The target is Sjogrens syndrome scleroderma autoantigen 1 from Candidatus Methanomethylicaceae.

Target sequence: MSTRDSQVKRMADLLREGATMLSQACPECKTPLFRLSSGEVICPGCNKRVVFAKPSETERVAAQAVVASGLEDVIVAKISEVQSSLQMTRDLSEIERHVGVLSSLFDLLEKVRGAKR

Starting nanobody, numbered sequentially along the chain: QVQLVESGGGLVQTGGSLRLSCAASGRTDGVDVEGWFRQAPGKEREFVSSIDMLAGMLFYANSVKGRFTISRDNAKNTVYLQMNSLKAEDTAVYYCAAKSARRTGIGNLGVWPYWGQGTQVTVSS

Backbone model:
Amino acid sequence: MSTRDSQVKRMADLLREGATMLSQACPECKTPLFRLSSGEVICPGCNKRVVFAKPSETERVAAQAVVASGLEDVIVAKISEVQSSLQMTRDLSEIERHVGVLSSLFDLLEKVRGAKR
Amino acid sequence: QVQLVESGGGLVQTGGSLRLSCAASGRTDGVDVEGWFRQAPGKEREFVSSIDMLAGMLFYANSVKGRFTISRDNAKNTVYLQMNSLKAEDTAVYYCAAKSARRTGIGNLGVWPYWGQGTQVTVSS
């Protein structure tokens, strides 16, 4: 089982448990961040707690952020659509298919976030 | 070419607080992420906290979230670690580290090319 497959399973479990996937990705492992029901934000790839910095504590490249946000938002929206369908699916083969689609979407999301070079 | 100098370590009682500082100097234009690691006697060096200045995100090890706060003063090129509610298990040498955002894997010591000399924190009961 690849590291990507393990991360997809972990993310699927978080969604099943009611966590909300955020539009921001982890800059280290490029997976989407999740807000738990407790309100805490985590990166499932790094297994670390995440807090968003104040603008005064950061230096950002605005143009890079705009490009990544546009395509990233589309991918995130599709992930949410598949999650909703997965919650209504009872058939084991359909569940596997939905998880496979999620894996592909997260892979694409990783590539989009990695293109920030 | 980046030099990191830690300060603020010392001896403190359980429940007390300390503030560590890490001043960066030299060519810092390639430094996007700064962080803190710690190493207790007989244990491996472990990630504590970091700030990604490019992505605007703070990271915390689960063991210190809620008690430790990382922050940065951009004008001084200085990163701080505010440590509250200190426990005996927080006793360690604390190291400041820095890297570019292109080097990924914040818990992997090998992705951090710049390190300070370390500052001792001792928590006594």

All structures and changes in binding described here are computed predictions, not measurements.

## Mutant 1

Problem: How would Met57Tyr/Phe59Ile change the binder's engagement with the target, compared with the template (the best design so far)?

Solution: It greatly weakens predicted engagement. In the template's CDR2 loop, Met57 rests against target Pro27, Leu33, Val50 and Phe52, and Phe59 against target Cys26, Pro27 and Val50. The mutant cannot be placed reliably. Rigid tyrosine and smaller, branched isoleucine may fit this hydrophobic patch poorly, though either could be responsible.

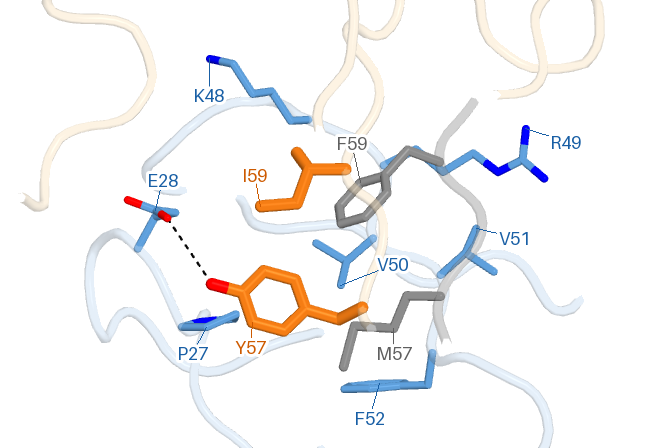
Met57Tyr/Phe59Ile, with old side chains in gray, new ones in orange and target residues, including Pro27, Val50 and Phe52, in blue. Each close-up shows one of several predicted models, with close polar atoms joined by dashes; the text follows the consensus of the predictions, so the two can differ.

## Mutant 2

Problem: Is the binder predicted to bind better with Asp52Val/Leu58Ile?

Solution: No, much worse. Binder Asp52 lies near the like charge of target Glu28, while binder Leu58 hydrogen-bonds backbone to backbone with target Val51 and touches both it and target Ala53. No dependable complex emerges, so any relief of repulsion is apparently outweighed, perhaps by two branched side chains reshaping CDR2.

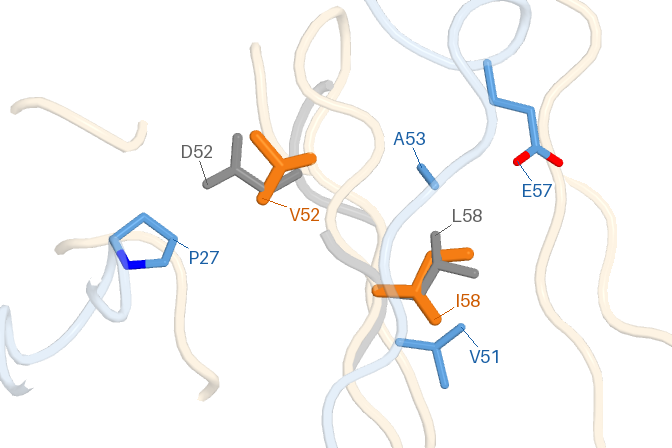
Asp52Val/Leu58Ile overlaid on the template's pose, near target Pro27, Val51 and Ala53.

## Mutant 3

Problem: Would the Phe59Arg mutant bind weaker than the template, or stronger?

Solution: Far weaker, the prediction says. Arginine replaces the ring that covers target Cys26, Pro27 and Val50, and the binding pose becomes uncertain. This single change shows that binder position 59 matters, probably because a flat hydrophobic side chain suits that surface better than a flexible, charged one.

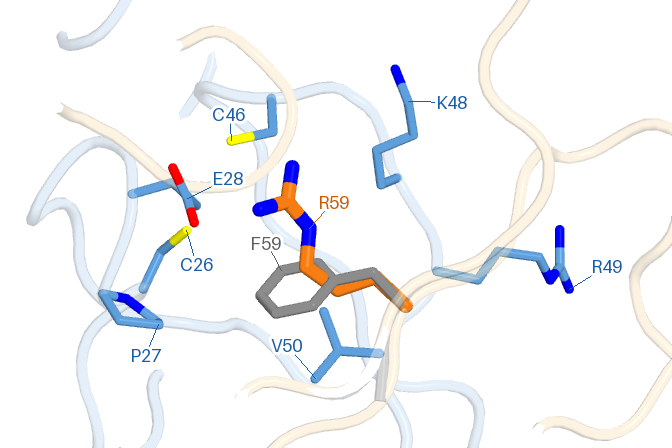
Phe59Arg overlaid on the template's pose, beside target Cys26, Pro27 and Val50.

## Mutant 4

Problem: Indicate whether Thr104Pro raises, lowers or preserves predicted binding.

Solution: It preserves it. In the binder's CDR3 loop, proline leans on target Glu28 just as threonine does, suggesting that the hydroxyl is dispensable. The template keeps Thr104.

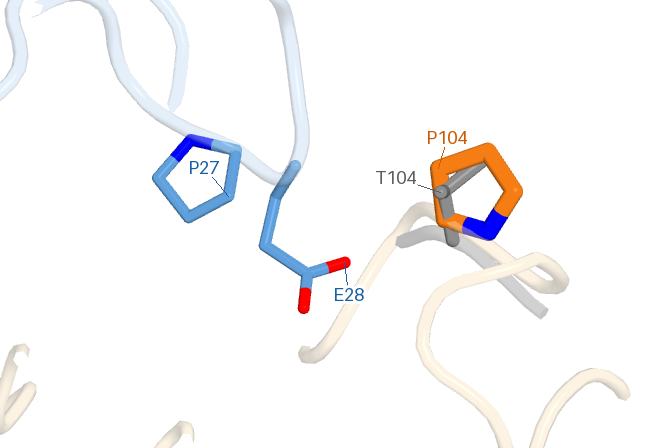
Thr104Pro next to target Pro27 and Glu28.

## Mutant 5

Problem: Would Thr104Ala hurt how the binder sticks to the target?

Solution: No, it is expected to have no real effect. Even alanine maintains the contact with target Glu28, so this binder position seems to ask little of its side chain. The template stays.

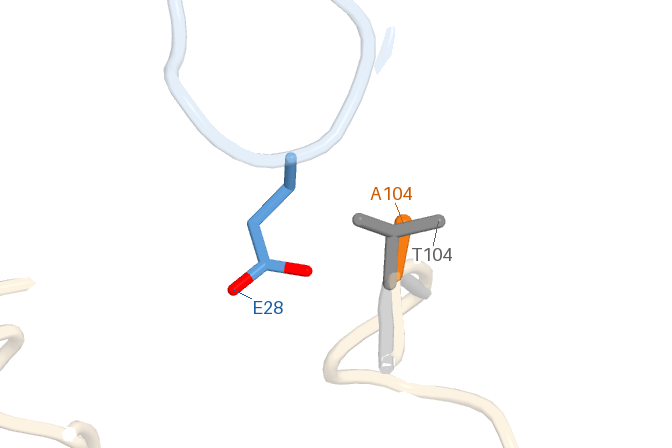
Thr104Ala by target Glu28, with the template overlaid on the mutant's pose.

## Mutant 6

Problem: How would Asp52Gly/Leu58Val change engagement with the target?

Solution: It sharply weakens modelled engagement. Glycine removes the binder's negative charge near target Glu28, and valine shortens the side chain lying on target Val51 and Ala53. No convincing pose results. A looser loop or poorer packing could explain this, but the two changes cannot be separated.

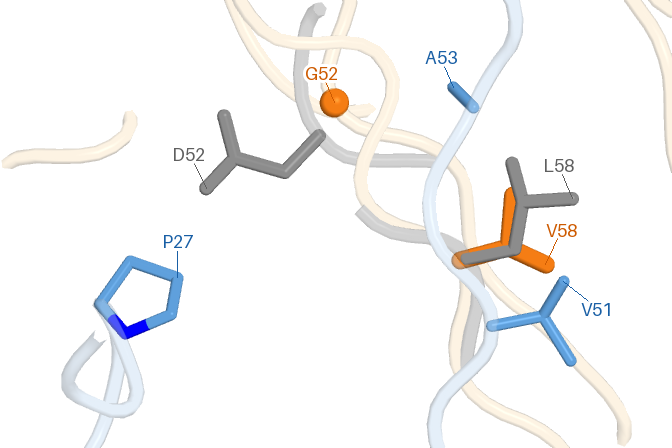
Asp52Gly/Leu58Val overlaid on the template's pose, near target Pro27, Val51 and Ala53.

## Mutant 7

Problem: Does the binder bind the target better with Gly105Ser?

Solution: No, predicted binding is about the same. This CDR3 residue hydrogen-bonds to target Glu28 through its backbone, which serine does as well as glycine. A small side chain seems to fit without adding anything, and the template keeps Gly105.

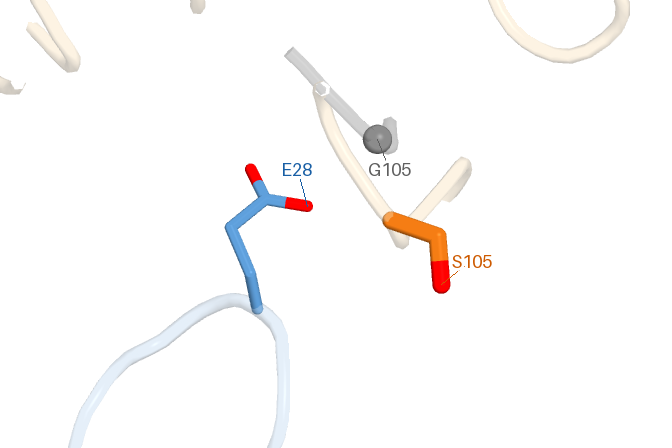
Gly105Ser beside target Glu28.

## Mutant 8

Problem: Would the Phe59Pro mutant bind weaker than the template, or stronger?

Solution: Much weaker, by prediction, and its placement is unreliable. Proline cannot match the phenyl ring's reach over target Cys26, Pro27 and Val50. It may also distort the backbone between binder Leu58 and Tyr60, which pair with the target strand at Val51 and Arg49, respectively.

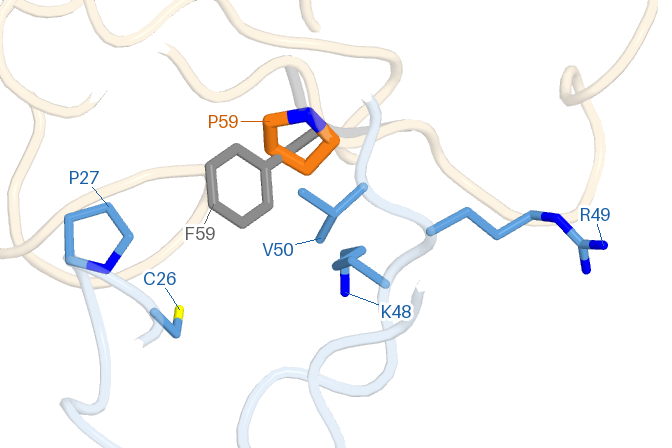
Phe59Pro overlaid on the template's pose, near target Cys26, Pro27, Arg49 and Val50.

## Mutant 9

Problem: Indicate whether Gly56Pro/Leu58Gly/Gly105Thr raises, lowers or preserves binding.

Solution: It lowers predicted binding steeply, leaving no trustworthy pose. In the template, these binder residues form backbone hydrogen bonds with target Ala53, Val51 and Glu28, respectively. Proline restricts the backbone and lacks an amide hydrogen, glycine gives up leucine's packing, and threonine adds bulk. Any of these could contribute.

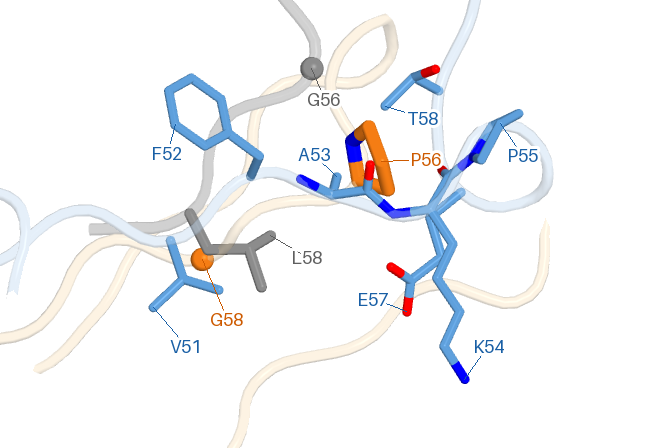
Gly56Pro and Leu58Gly overlaid on the template's pose, along target Val51, Phe52 and Ala53.

## Mutant 10

Problem: Would Phe59Leu/Lys99Ile hurt how the binder sticks to the target?

Solution: Yes, it is predicted to hurt badly. Leucine offers a smaller hydrophobic surface to target Cys26, Pro27 and Val50, and isoleucine cannot form the salt bridge that Lys99 in CDR3 makes with target Glu28. With the pose unresolved and both changes present, the salt bridge's own worth remains unclear.

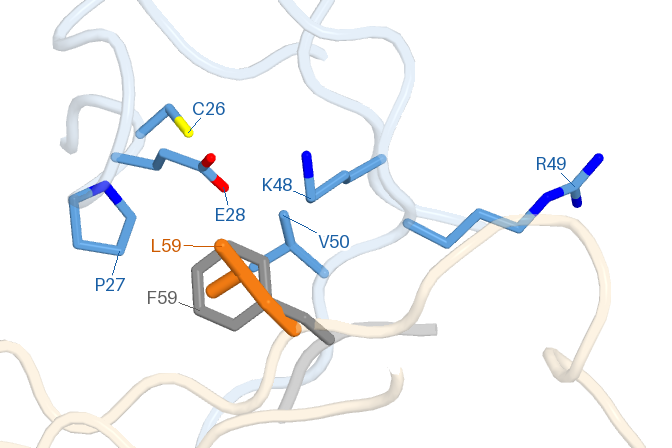
Phe59Leu near target Cys26, Pro27 and Val50.

## Mutant 11

Problem: How would Leu58Phe/Lys99Gly change engagement with the target?

Solution: Computed engagement falls a long way, and no credible pose is found. Phenylalanine may be too bulky for leucine's place against target Val51 and Ala53, while glycine removes the charge that pairs with target Glu28. Either could account for the loss.

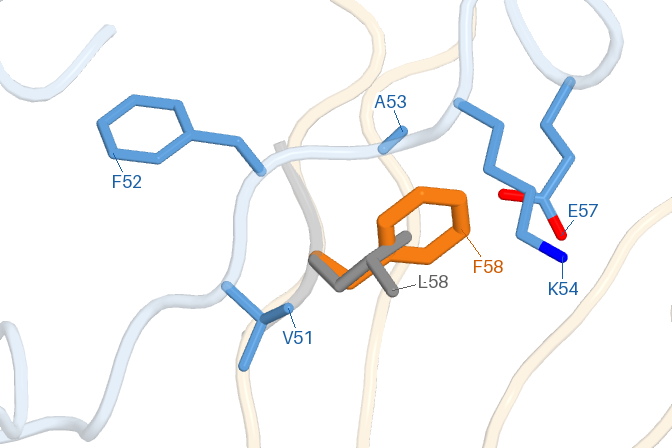
Leu58Phe overlaid on the template's pose, beside target Val51, Phe52 and Ala53.

## Mutant 12

Problem: Does the binder bind the target better with Met53Arg?

Solution: Yes, it is predicted to bind better. Met53 in CDR2 only grazes the target from Glu57 to Arg60. Arginine makes no lasting contact, and binder Asn74 loses its hydrogen bond to the backbone of target Ser56, so the contacts do not explain the gain. This mutant becomes the template.

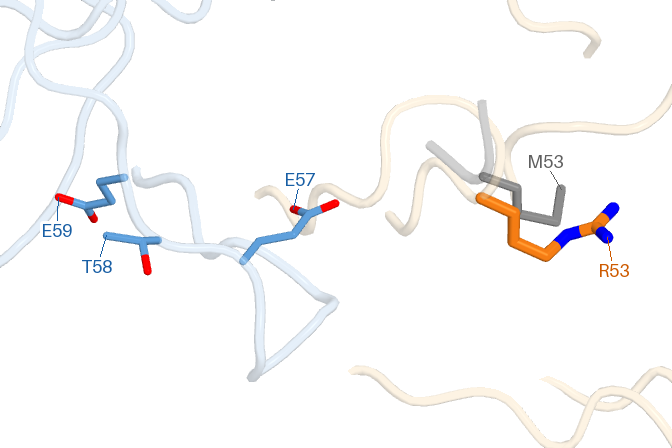
Met53Arg near target Glu57, Thr58 and Glu59.

## Mutant 13

Problem: Would the Leu58Thr/Phe59Val mutant bind weaker than the template, or stronger?

Solution: Far weaker, according to the prediction, with no well-defined pose. Both side chains shrink, and one turns polar. They probably cover less of the nonpolar surface formed by target Cys26, Pro27, Val50, Val51 and Ala53. The template is unchanged.

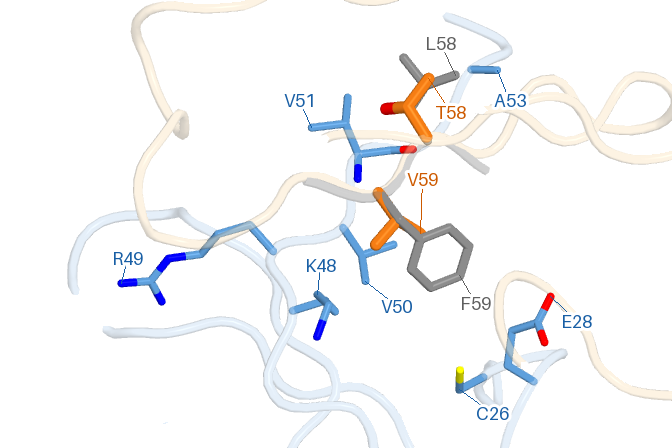
Leu58Thr/Phe59Val overlaid on the template's pose, near target Cys26, Val50, Val51 and Ala53.

## Mutant 14

Problem: Indicate whether Arg53Leu/Thr104Pro/Gly107Asp raises, lowers or preserves binding.

Solution: It raises predicted binding. In CDR3, Asp107 forms a salt bridge with target Lys48 where glycine has no stable contact, and binder Ile106 now reaches target Cys46. Binder Pro104 retains the contact with target Glu28, and Leu53, like arginine, makes no consistent contact. The new charge pair is a plausible cause, though it is not tested alone. All three changes enter the template.

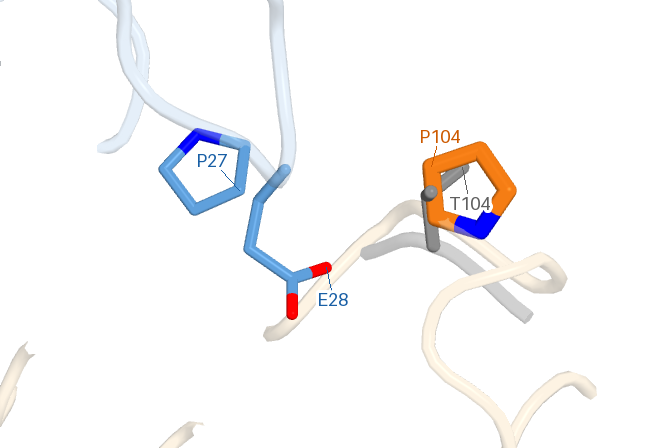
Thr104Pro beside target Pro27 and Glu28.

## Mutant 15

Problem: Would Val33Leu/Gly105Lys hurt how the binder sticks to the target?

Solution: Yes, a large loss is predicted. In CDR1, leucine merely brushes target Glu28, as valine does. Binder residues 105 and 106 lose their backbone hydrogen bonds to that glutamate, and binder Pro104 slips off it. Binder Tyr60 also stops packing against target Arg49. Despite its complementary charge, lysine may be too large here, although Val33Leu could share the blame. The template stays.

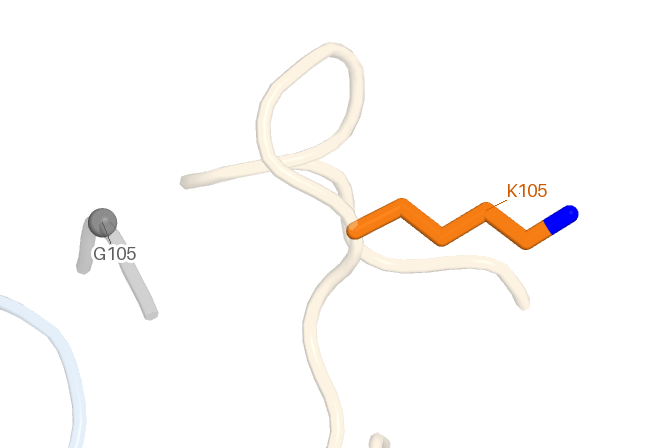
Gly105Lys, with the template overlaid on the mutant's pose and no target residue near enough to draw.

## Mutant 16

Problem: How would Val31Ile change engagement with the target?

Solution: It leaves predicted engagement essentially unchanged. Neither side chain at this CDR1 position touches the target consistently, so the extra carbon presumably has little to act on. The template keeps Val31.

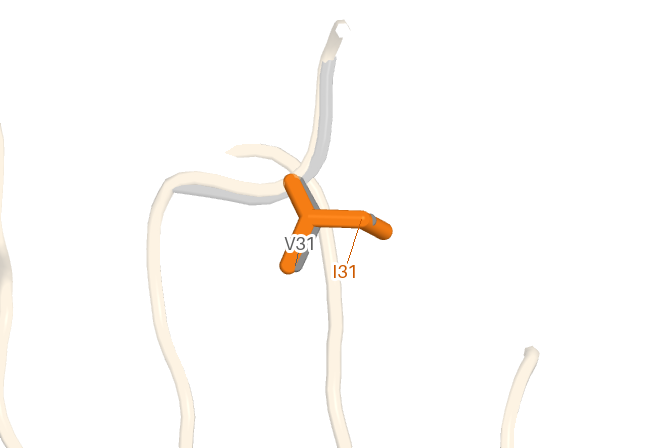
Val31Ile, with the template overlaid on the mutant's pose and no target residue within drawing range.

## Mutant 17

Problem: Does the binder bind the target better with Glu34Tyr/Lys99Arg?

Solution: Yes, the prediction is better. Binder Arg99 keeps the salt bridge to target Glu28, while position 34 in CDR1 makes no regular contact before or after. Elsewhere, binder Ile51 and Arg72 settle against target Glu57, with Arg72 also hydrogen-bonding to its backbone. The pair may subtly adjust how the binder sits, but neither change can be credited alone. Both are kept.

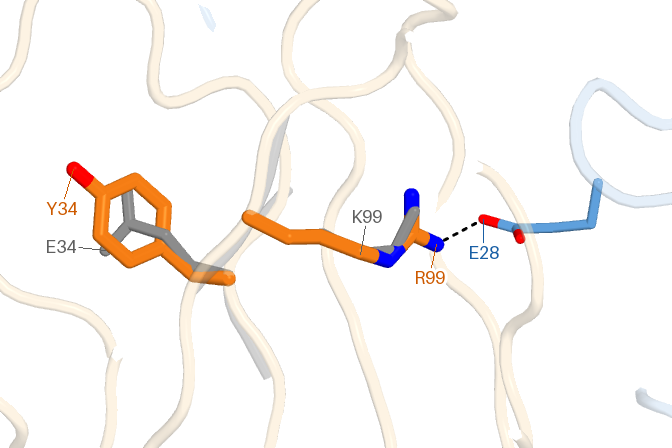
Glu34Tyr/Lys99Arg and target Glu28, with the template overlaid on the mutant's pose.

## What this target wants

The best design is mutant 17, carrying Glu34Tyr/Met53Leu/Lys99Arg/Thr104Pro/Gly107Asp. It is predicted to bind far better than the starting nanobody, with a confidently modelled interface.

Final sequence: QVQLVESGGGLVQTGGSLRLSCAASGRTDGVDVYGWFRQAPGKEREFVSSIDLLAGMLFYANSVKGRFTISRDNAKNTVYLQMNSLKAEDTAVYYCAARSARRPGIDNLGVWPYWGQGTQVTVSS

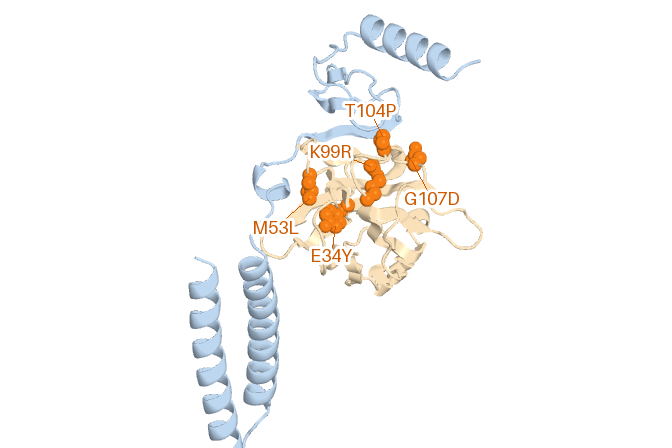
The final complex, with the target in pale blue, the binder in pale orange and side chains that differ from the start as orange spheres.

The predictions favor keeping binder Gly56, Met57, Leu58, Phe59 and Tyr60. Residues 56, 58 and 60 pair backbone to backbone with target Ala53, Val51 and Arg49, while the hydrophobic side chains of 57 to 59 cover the surface around target Pro27, Val50 and Val51. The case is clearest for Phe59, where arginine or proline alone causes a large predicted loss. Positions 56 to 58 are changed only in combinations, all of which fare very poorly.

Around target Glu28, the predictions favor a positive side chain at binder position 99 and a small one, glycine or serine, at 105, with the backbone hydrogen bonds of 105 and 106 intact. Position 104 accepts threonine, alanine or proline. An aspartate at binder 107 complements target Lys48, and leucine at binder 53 rests on target Thr58 in the final model, though neither is tested alone.

The predictions argue against disturbing the paired CDR2 segment, crowding position 105 or removing the charge at 99, the last two on the evidence of combined changes only. Binder Asp52 stays despite its like charge near target Glu28, since both mutants that replace it, each also changing Leu58, are predicted to bind far worse.